# Substitutions in a nanobody designed against a Caenorhabditis DUF38 domain-containing protein

The target was a DUF38 domain-containing protein from Caenorhabditis, represented by this sequence: MLKNLEELEIGKFVLDRKIQDFLGFREVDVTVIQITVEDMMEFVNKLLKFENLGFLSFKYQSFIGDQQILNRLGPVNHGNFNLNGEFSRWLVQIPNSNKLLEISHYPGRKKFDLRFVTIESVLERMRVMN

The starting nanobody, numbered sequentially rather than by an antibody scheme, was: QVQLVESGGGLVQAGDSLRLSCAASGRLSSIKFLGWFRQAPGKERERVASIELDTGDTDYADSVKGRFTISRDNAKRTLYLQMNTLKPEDTAVYYCAAETYSGTMYWGQGTQVTVSS

The predicted pose of the binder on its target:
């Protein structure tokens, strides 16, 4: 990638890997060349079978496809953070669990964040905000 | 609610460095981002830098990349902005800001930074 010596000072490399290669890791923070919406759909469907997810963050150089396809996974909320820009957030049901998978897409930051959250934590955040 | 108190502003010469601090207090559990904005006379308030509390990810306005660094000390609940190689165009009132998961903003009262040649 560009300027490897200078990027070593900031610590991240762009990987020529599919996000599927990171299934099974509890914690991920990587940058990949490309994510397609189909890649994300497949990844999420496989991820729902894992129980030890911590926090996954996938940055990308390009995103291909219509993110509205992700609406098939669960309800979506759209918004705009003054400090971080536009976002879309899906809450995906996990079978036989009191947890949800939260998927956040920040197109201006070129990243997807995925984490398990509990229904209680989502409701608590709503009460505190109000 | 959330209270933010900036400090560290002042008058400096071009090329100097300055470190701004922001003490945060109150209910921080709902906060997703912390950051800095600035407003020069006659101009709109602009975002300078941000940090996402869950990930530590940072972002910067193009005009300050490579010169400014945002950081925080969780134990002291303090946000910092290290400003290096200051230019007269960095002259502004600098505001600490906190943004909730719903997009609600809390603002400090601001600290003046003046950079003379």
């Amino acid at each position: 990638m560009l300027k490897n010596l200078e990027e070593l000072e900031i610590g991240k490399f762009v990987l020529d890997r599919k996000i599927q290669d990171f299934l099974g890791f509890r914690e991920v923070d990587v940058t990949v060349i490309q994510i397609t919406v189909e890649d994300m759909m497949e990844f999420v469907n496989k991820l729902l079978k894992f129980e030890n997810l911590g926090f996954l963050s996938f940055k990308y150089q390009s995103f291909i496809g219509d993110q509205q396809i992700l609406n098939r996974l669960g309800p979506v909320n759209h918004g705009n953070f003054n400090l971080n820009g536009e976002f879309s957030r899906w809450l995906v049901q996990i079978p036989n669990s009191n947890k949800l998978l939260e998927i956040s897409h920040y197109p201006g930051r070129k990243k997807f964040d995925l984490r398990f959250v509990t229904i209680e934590s989502v409701l608590e955040r709503m009460r505190v905000m109000n | 609610q959330v209270q933010l108190v900036e400090s560290g502003g002042g008058l400096v010469q071009a090329g100097d460095s300055l470190r701004l601090s922001c003490a945060a207090s109150g209910r921080l559990s709902s906060i997703k981002f912390l950051g800095w904005f600035r407003q020069a006379p006659g101009k709109e308030r602009e975002r300078v830098a941000s940090i996402e509390l869950d990930t530590g990810d940072t972002d910067y306005a193009d005009s300050v990349k490579g010169r400014f660094t945002i950081s925080r000390d969780n134990a002291k609940r303090t946000l910092y902005l290290q400003m290096n190689t200051l230019k007269p165009e960095d002259t502004a009132v600098y505001y600490c800001a906190a943004e909730t998961y719903s997009g609600t903003m809390y603002w400090g009262q601001g600290t003046q930074v003046t950079v003379s040649s």

All structures and changes in binding described here were predicted by computation, and none was measured.

## Design 1: D54E

The substitution D54E, in CDR2, was predicted to be harmless but of no clear benefit. Binder Asp54 had rested against target Arg115 and formed a salt bridge with it. The longer glutamate kept that bridge and reached target Arg125 to form another, but lost the packing. The gain and loss may have offset each other, and the starting sequence remained the working design.

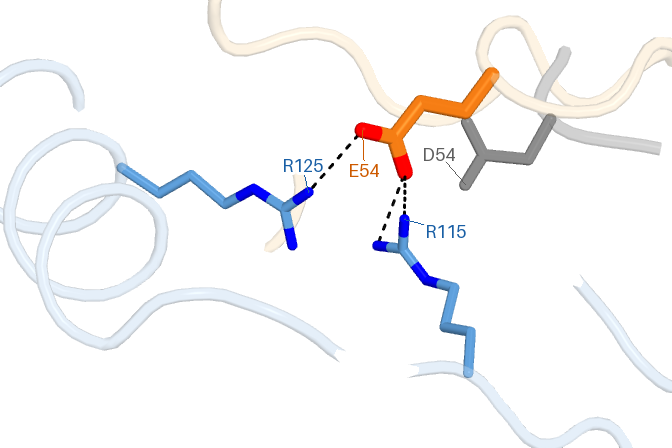
D54E is shown with target Arg115 and Arg125, with the old side chain in gray, the new one in orange and target residues in blue. Here and below, any dashes link polar atoms that lie close in one sampled model; a bond that most other predictions lack is treated as absent in the text.

## Design 2: R27E, Y101W and S102V

Combining R27E in CDR1 with Y101W and S102V in CDR3 gave a better predicted binder. Binder Arg27 had lain against target Val128, whereas the glutamate made no lasting contact. Trp101 preserved the tyrosine's packing against target Arg125 without its hydrogen bond, and Val102, like the serine before it, met target Met129. A broader ring beside an arginine and a nonpolar group beside a methionine plausibly improved the fit, although no substitution was tested alone. All three entered the working design.

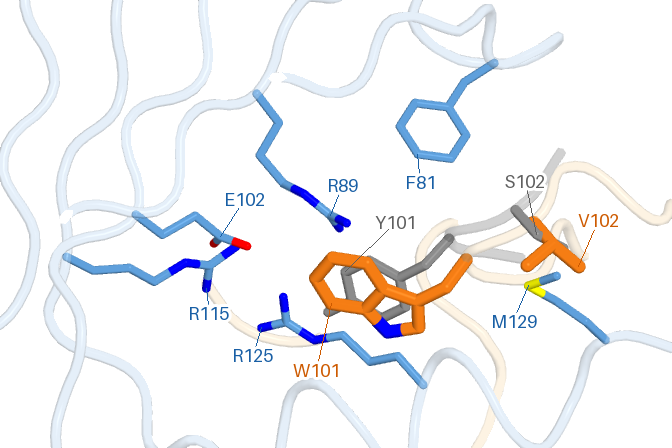
Y101W and S102V are shown with nearby target residues, including Arg125 and Met129.

## Design 3: K32Q, F33Y and W101Y

The CDR1 substitutions K32Q and F33Y, together with the reversion W101Y, were predicted to be very damaging. In the working design, binder Lys32 touched target Phe81, binder Phe33 lay across target Phe81, Leu83 and Asn84, and binder Trp101 met target Arg125. The variant could not be placed reliably on the target, so its contacts were unknown, and it was discarded. Since the starting design had accommodated Tyr101, suspicion fell more on CDR1, where an added hydroxyl might have suited the largely nonpolar contact poorly.

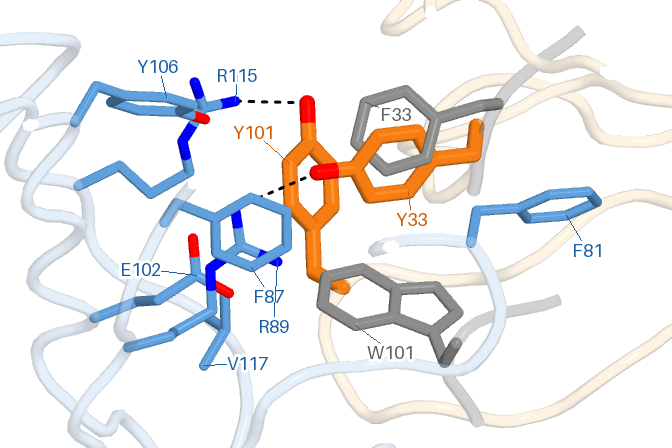
F33Y and W101Y appear among target residues including Phe81, Phe87 and Tyr106.

## Design 4: T55Y, V102G and G103D

With T55Y in CDR2 and V102G and G103D in CDR3, the nanobody was expected to be a much weaker binder. Binder Thr55 and Val102 had contacted target Phe55 and Met129, respectively, while binder Gly103 only grazed target Asn82. No dependable complex emerged to show the new contacts. A bulky ring, the loss of the valine side chain or a charge in place of glycine could each have been responsible, and none was retained.

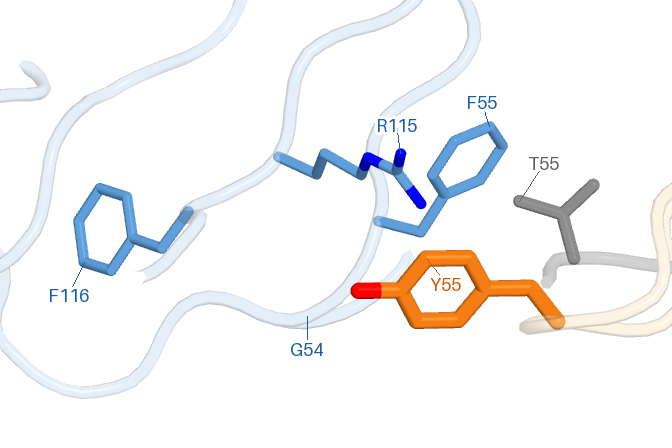
T55Y is shown beside target Gly54, Phe55, Arg115 and Phe116.

## Design 5: S30V, F33A and T100S

S30V and F33A in CDR1, made with T100S in CDR3, were computed to be strongly unfavorable. Binder Ser30 had touched target Val128, and binder Thr100 had only brushed target Phe81. Alanine at position 33 removed the ring that covered target Phe81, Leu83 and Asn84. That loss was a plausible cause, but the variant's position on the target was uncertain and the other substitutions could have contributed. The working design was unchanged.

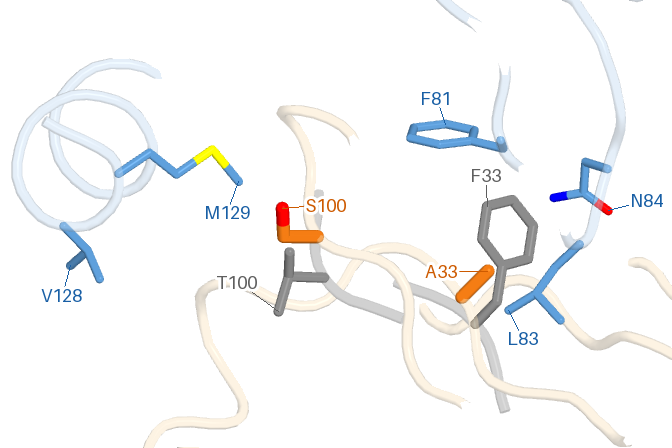
F33A and T100S are drawn with target Phe81, Leu83, Asn84, Val128 and Met129.

## Design 6: S50M, T55V and D57Y

The CDR2 substitutions S50M, T55V and D57Y produced a far poorer predicted binder and were dropped. Binder Ser50 had sat against target Leu83 and hydrogen-bonded to its backbone, and binder Thr55 had touched target Phe55. Binder Asp57 had formed salt bridges with target Arg109 and Lys111, despite the nearby target Asp113. No trustworthy arrangement was found for the variant, but replacing a small hydroxyl-bearing residue and removing a negative charge may have dismantled these polar interactions.

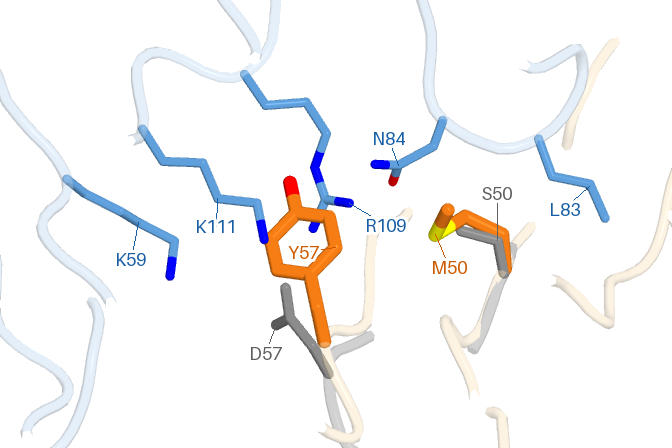
D57Y and S50M are overlaid on the earlier design's pose, with target residues including Leu83, Arg109 and Lys111.

## Design 7: S30D, S50M and E52K

S30D in CDR1, combined with S50M and E52K in CDR2, was predicted to be severely harmful. Binder Glu52 had been close to the like-charged target Asp113, so lysine might have seemed suitable, but target Arg109 and Lys111 made the neighborhood basic as well. The design also replaced the binder serines that met target Val128 and Leu83, and it yielded no reliable complex. S50M had now appeared in two large predicted losses, which implicated it without isolating it. The working design was kept.

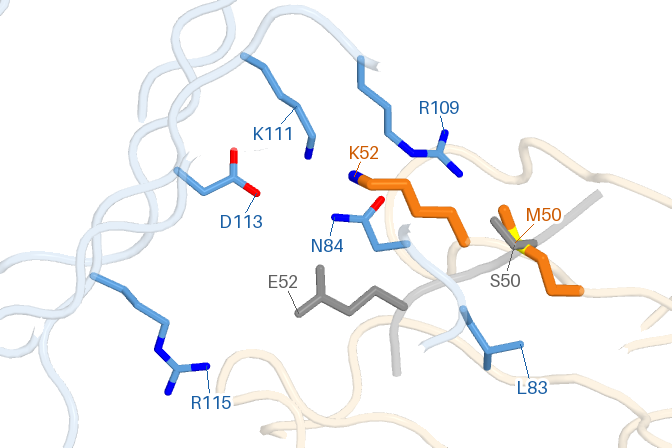
S50M and E52K are shown with target residues including Leu83, Arg109, Lys111 and Asp113.

## Design 8: G35D

On its own, G35D in CDR1 was predicted to be highly damaging. Binder Gly35 had made only glancing contact with target Leu83, against which binder Phe33, Phe37, Arg47 and Ser50 all packed. The aspartate variant could not be positioned with confidence. A charged side chain probably fitted badly in the confined space near that leucine, and glycine was retained.

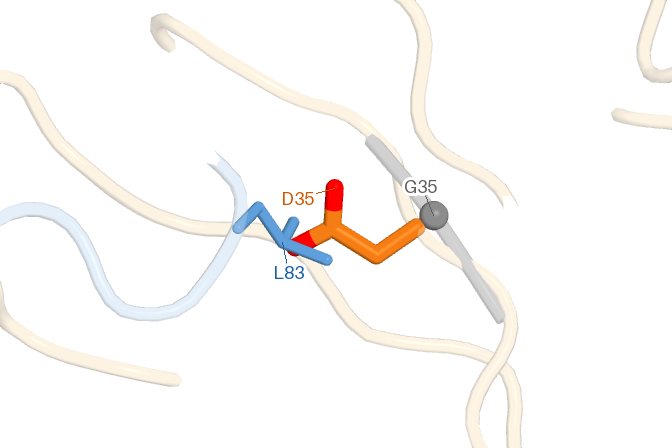
G35D is laid onto the earlier design's pose beside target Leu83.

## Design 9: E99F

The single CDR3 substitution E99F was computed to be very unfavorable. Binder Glu99 had packed against target Phe81 and Asn82, and had hydrogen-bonded to the Asn82 side chain and to the backbone of Asn82 and Leu83. A carboxylate is well suited to the exposed amide groups of such a loop, whereas a phenyl ring cannot replace those bonds. Their loss was the likely explanation, although no credible complex was available for comparison. Glu99 stayed in the working design.

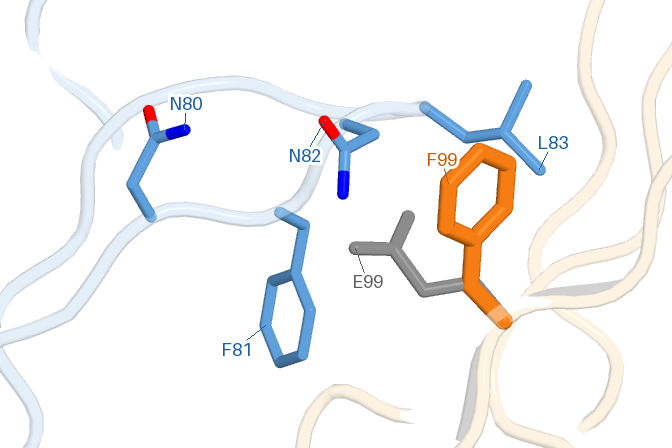
E99F is superimposed on the earlier design's pose with target Asn80, Phe81, Asn82 and Leu83.

## Design 10: K32L, W101D and M105S

A much weaker binder was expected from K32L in CDR1 together with W101D and M105S in CDR3. Binder Lys32, Trp101 and Met105 had rested on target Phe81, Arg125 and Asn82, respectively. Aspartate could in principle have paired with the arginine, but the variant's placement was too uncertain to show any contacts. Stripping large side chains from CDR3 may have cost too much packing surface, although K32L could not be excluded. All three were set aside.

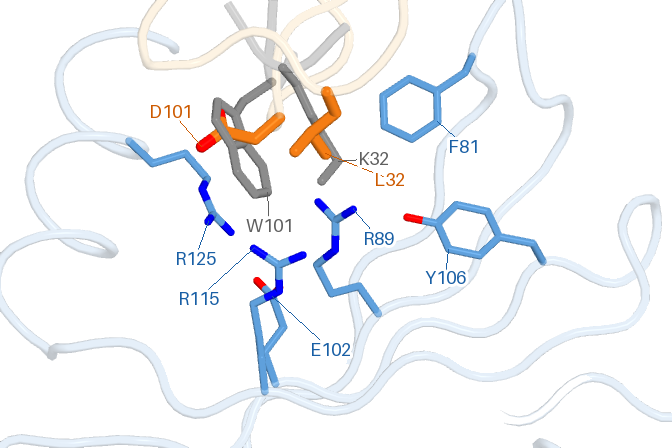
W101D and K32L appear with target residues including Phe81, Tyr106 and Arg125.

## Design 11: E52D

The conservative CDR2 substitution E52D was predicted to be advantageous. Binder Glu52 had held its negative charge near target Asp113, whereas the shorter aspartate made no persistent contact with the target. The benefit therefore seemed to come from relieving repulsion while keeping an acidic residue near an otherwise basic surface. Asp52 was carried into the working design.

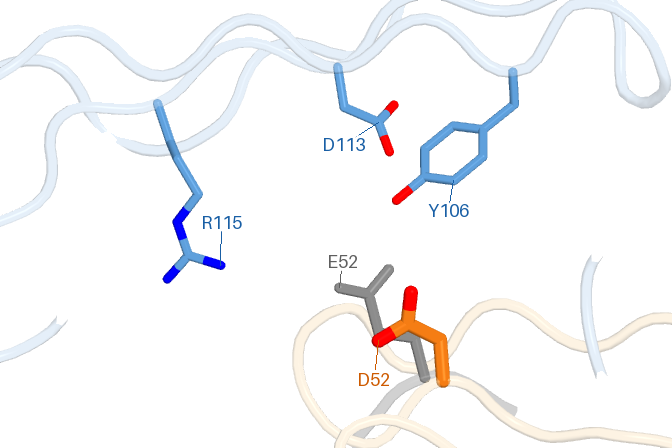
E52D is shown with target Tyr106, Asp113 and Arg115.

## Design 12: L34I

L34I, in CDR1, was predicted to be tolerated, with no appreciable change in binding. Leucine and isoleucine both made only marginal contact with target Leu83, so exchanging these similarly sized nonpolar residues apparently altered little at the interface. The working design kept Leu34.

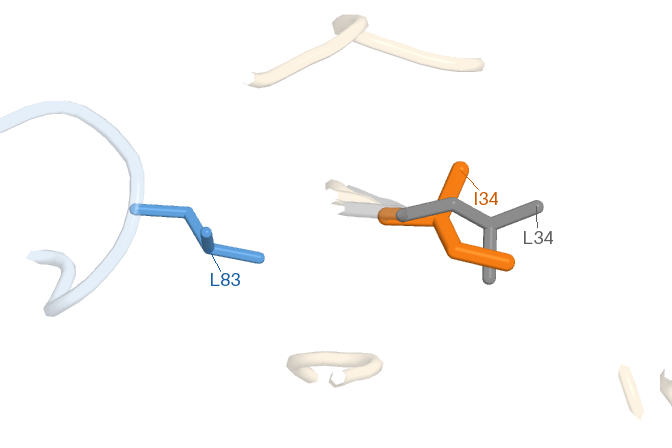
L34I is drawn next to target Leu83.

## Design 13: S29N, F33L and D52P

S29N and F33L in CDR1, with D52P in CDR2, made a far poorer predicted binder. Binder Ser29 had scarcely reached target Glu124 and binder Asp52 had no stable partner, leaving Phe33, against target Phe81, Leu83 and Asn84, as the only replaced residue with substantial contacts. The variant had no well-defined position on the target. Leucine may have been an inadequate substitute for the flat ring, or proline may have distorted CDR2, and the design was not pursued.

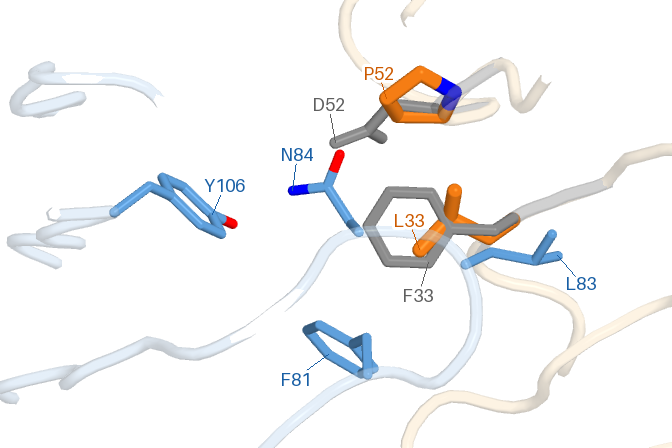
F33L and D52P are overlaid on the earlier design's pose with target Phe81, Leu83, Asn84 and Tyr106.

## Design 14: S30T, L34W and T104S

S30T and L34W in CDR1, together with T104S in CDR3, were predicted to be very helpful. Binder Ser30 had by this stage no consistent contact, whereas Thr30 packed against target Arg127. Trp34 still only skimmed target Leu83, and neither residue at binder position 104 engaged the target steadily.

The interface also shifted elsewhere. Binder Gln1 gained a hydrogen bond to the backbone of target Met129, and binder Ser29 and Lys32 came to rest on target Glu124 and Phe87, respectively. Binder Thr55 left target Phe55, while binder Thr58 and Asp59 lost their contacts with target Arg109. The larger tryptophan may have reshaped CDR1 from within, but no single substitution could be credited. All three joined the working design.

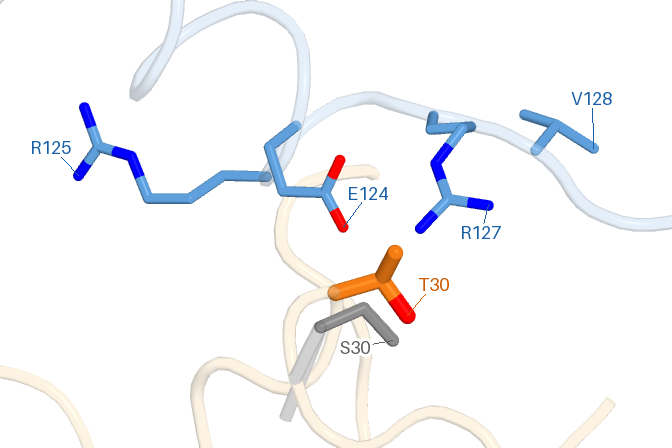
S30T is shown with target Glu124, Arg125, Arg127 and Val128.

## Design 15: F33A, T55N and M105S

F33A, T55N and M105S, one in each CDR, were computed to be markedly unfavorable. Binder Phe33 had still covered target Phe81, Leu83 and Asn84, binder Thr55 now hydrogen-bonded to target Arg109, and binder Met105 lay against target Asn82. The new contacts could not be established. F33A and M105S had each featured in an earlier large predicted loss, consistent with a need for bulk around this target loop. The working design stood.

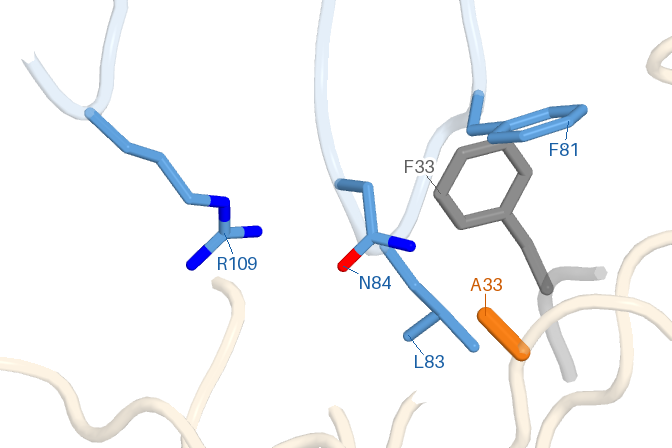
F33A is drawn with target Phe81, Leu83, Asn84 and Arg109.

## Design 16: T100I

With T100I alone, in CDR3, the nanobody was expected to be a far weaker binder. Binder Thr100 had hardly touched target Phe81, and the isoleucine variant gave no dependable complex, so the contacts did not explain the result. The hydroxyl may have helped to maintain the shape of CDR3. Threonine was retained.

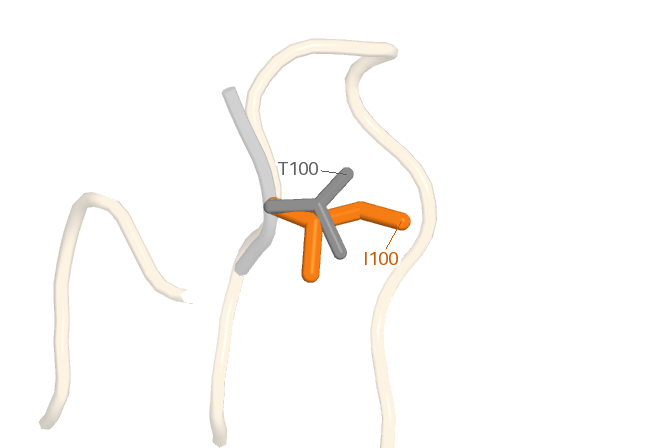
T100I is shown laid onto the earlier design's pose.

## The resulting sequence and what the predictions favored

Design 14 was the best overall, a far better predicted binder than the start, with a confidently modelled interface. It carried R27E, S30T, L34W, E52D, Y101W, S102V and T104S in this sequence: QVQLVESGGGLVQAGDSLRLSCAASGELSTIKFWGWFRQAPGKERERVASIDLDTGDTDYADSVKGRFTISRDNAKRTLYLQMNTLKPEDTAVYYCAAETWVGSMYWGQGTQVTVSS

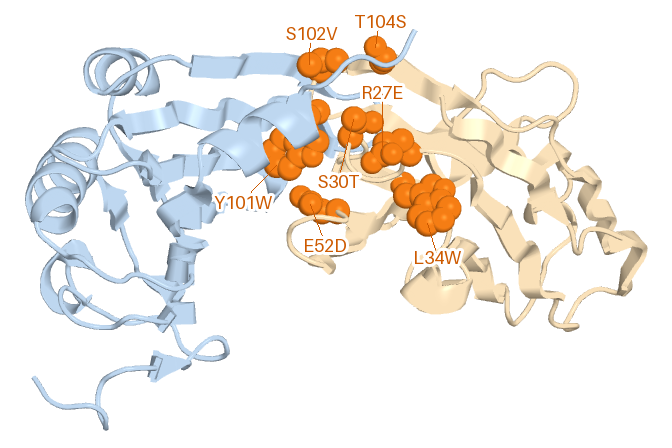
The whole final complex is shown with the target in pale blue, the binder in pale orange and the side chains that differ from the start as orange spheres.

The predictions favored a binder that enclosed the target segment from Phe81 to Asn84. Binder Phe33, Phe37, Arg47 and Met105 supplied large side chains for packing, while Glu99 and the small Ser50 hydrogen-bonded to the target backbone. Around this center, they favored acidic residues at binder positions 52, 54 and 57, facing target Arg109, Lys111 and Arg115. Either acid served at position 54, but aspartate was preferred at 52, where it ultimately formed a salt bridge with target Arg109. The favored combinations also supplied aromatic and branched side chains, with binder Trp101 finally resting on target Phe87 and Arg125, binder Val102 on target Met126 and binder Thr30 on target Arg127.

The clearest changes to avoid in the binder, each predicted to be damaging alone, were phenylalanine in place of Glu99, aspartate in place of Gly35 and isoleucine in place of Thr100, even though the latter two positions made little contact. Every design that replaced binder Lys32, Phe33, Ser50, Thr55 or Met105 also fared badly, though always with other substitutions present. On balance, the predictions favored leaving the contacts around target Asn82 and Leu83 intact and adjusting side-chain size and charge placement around them.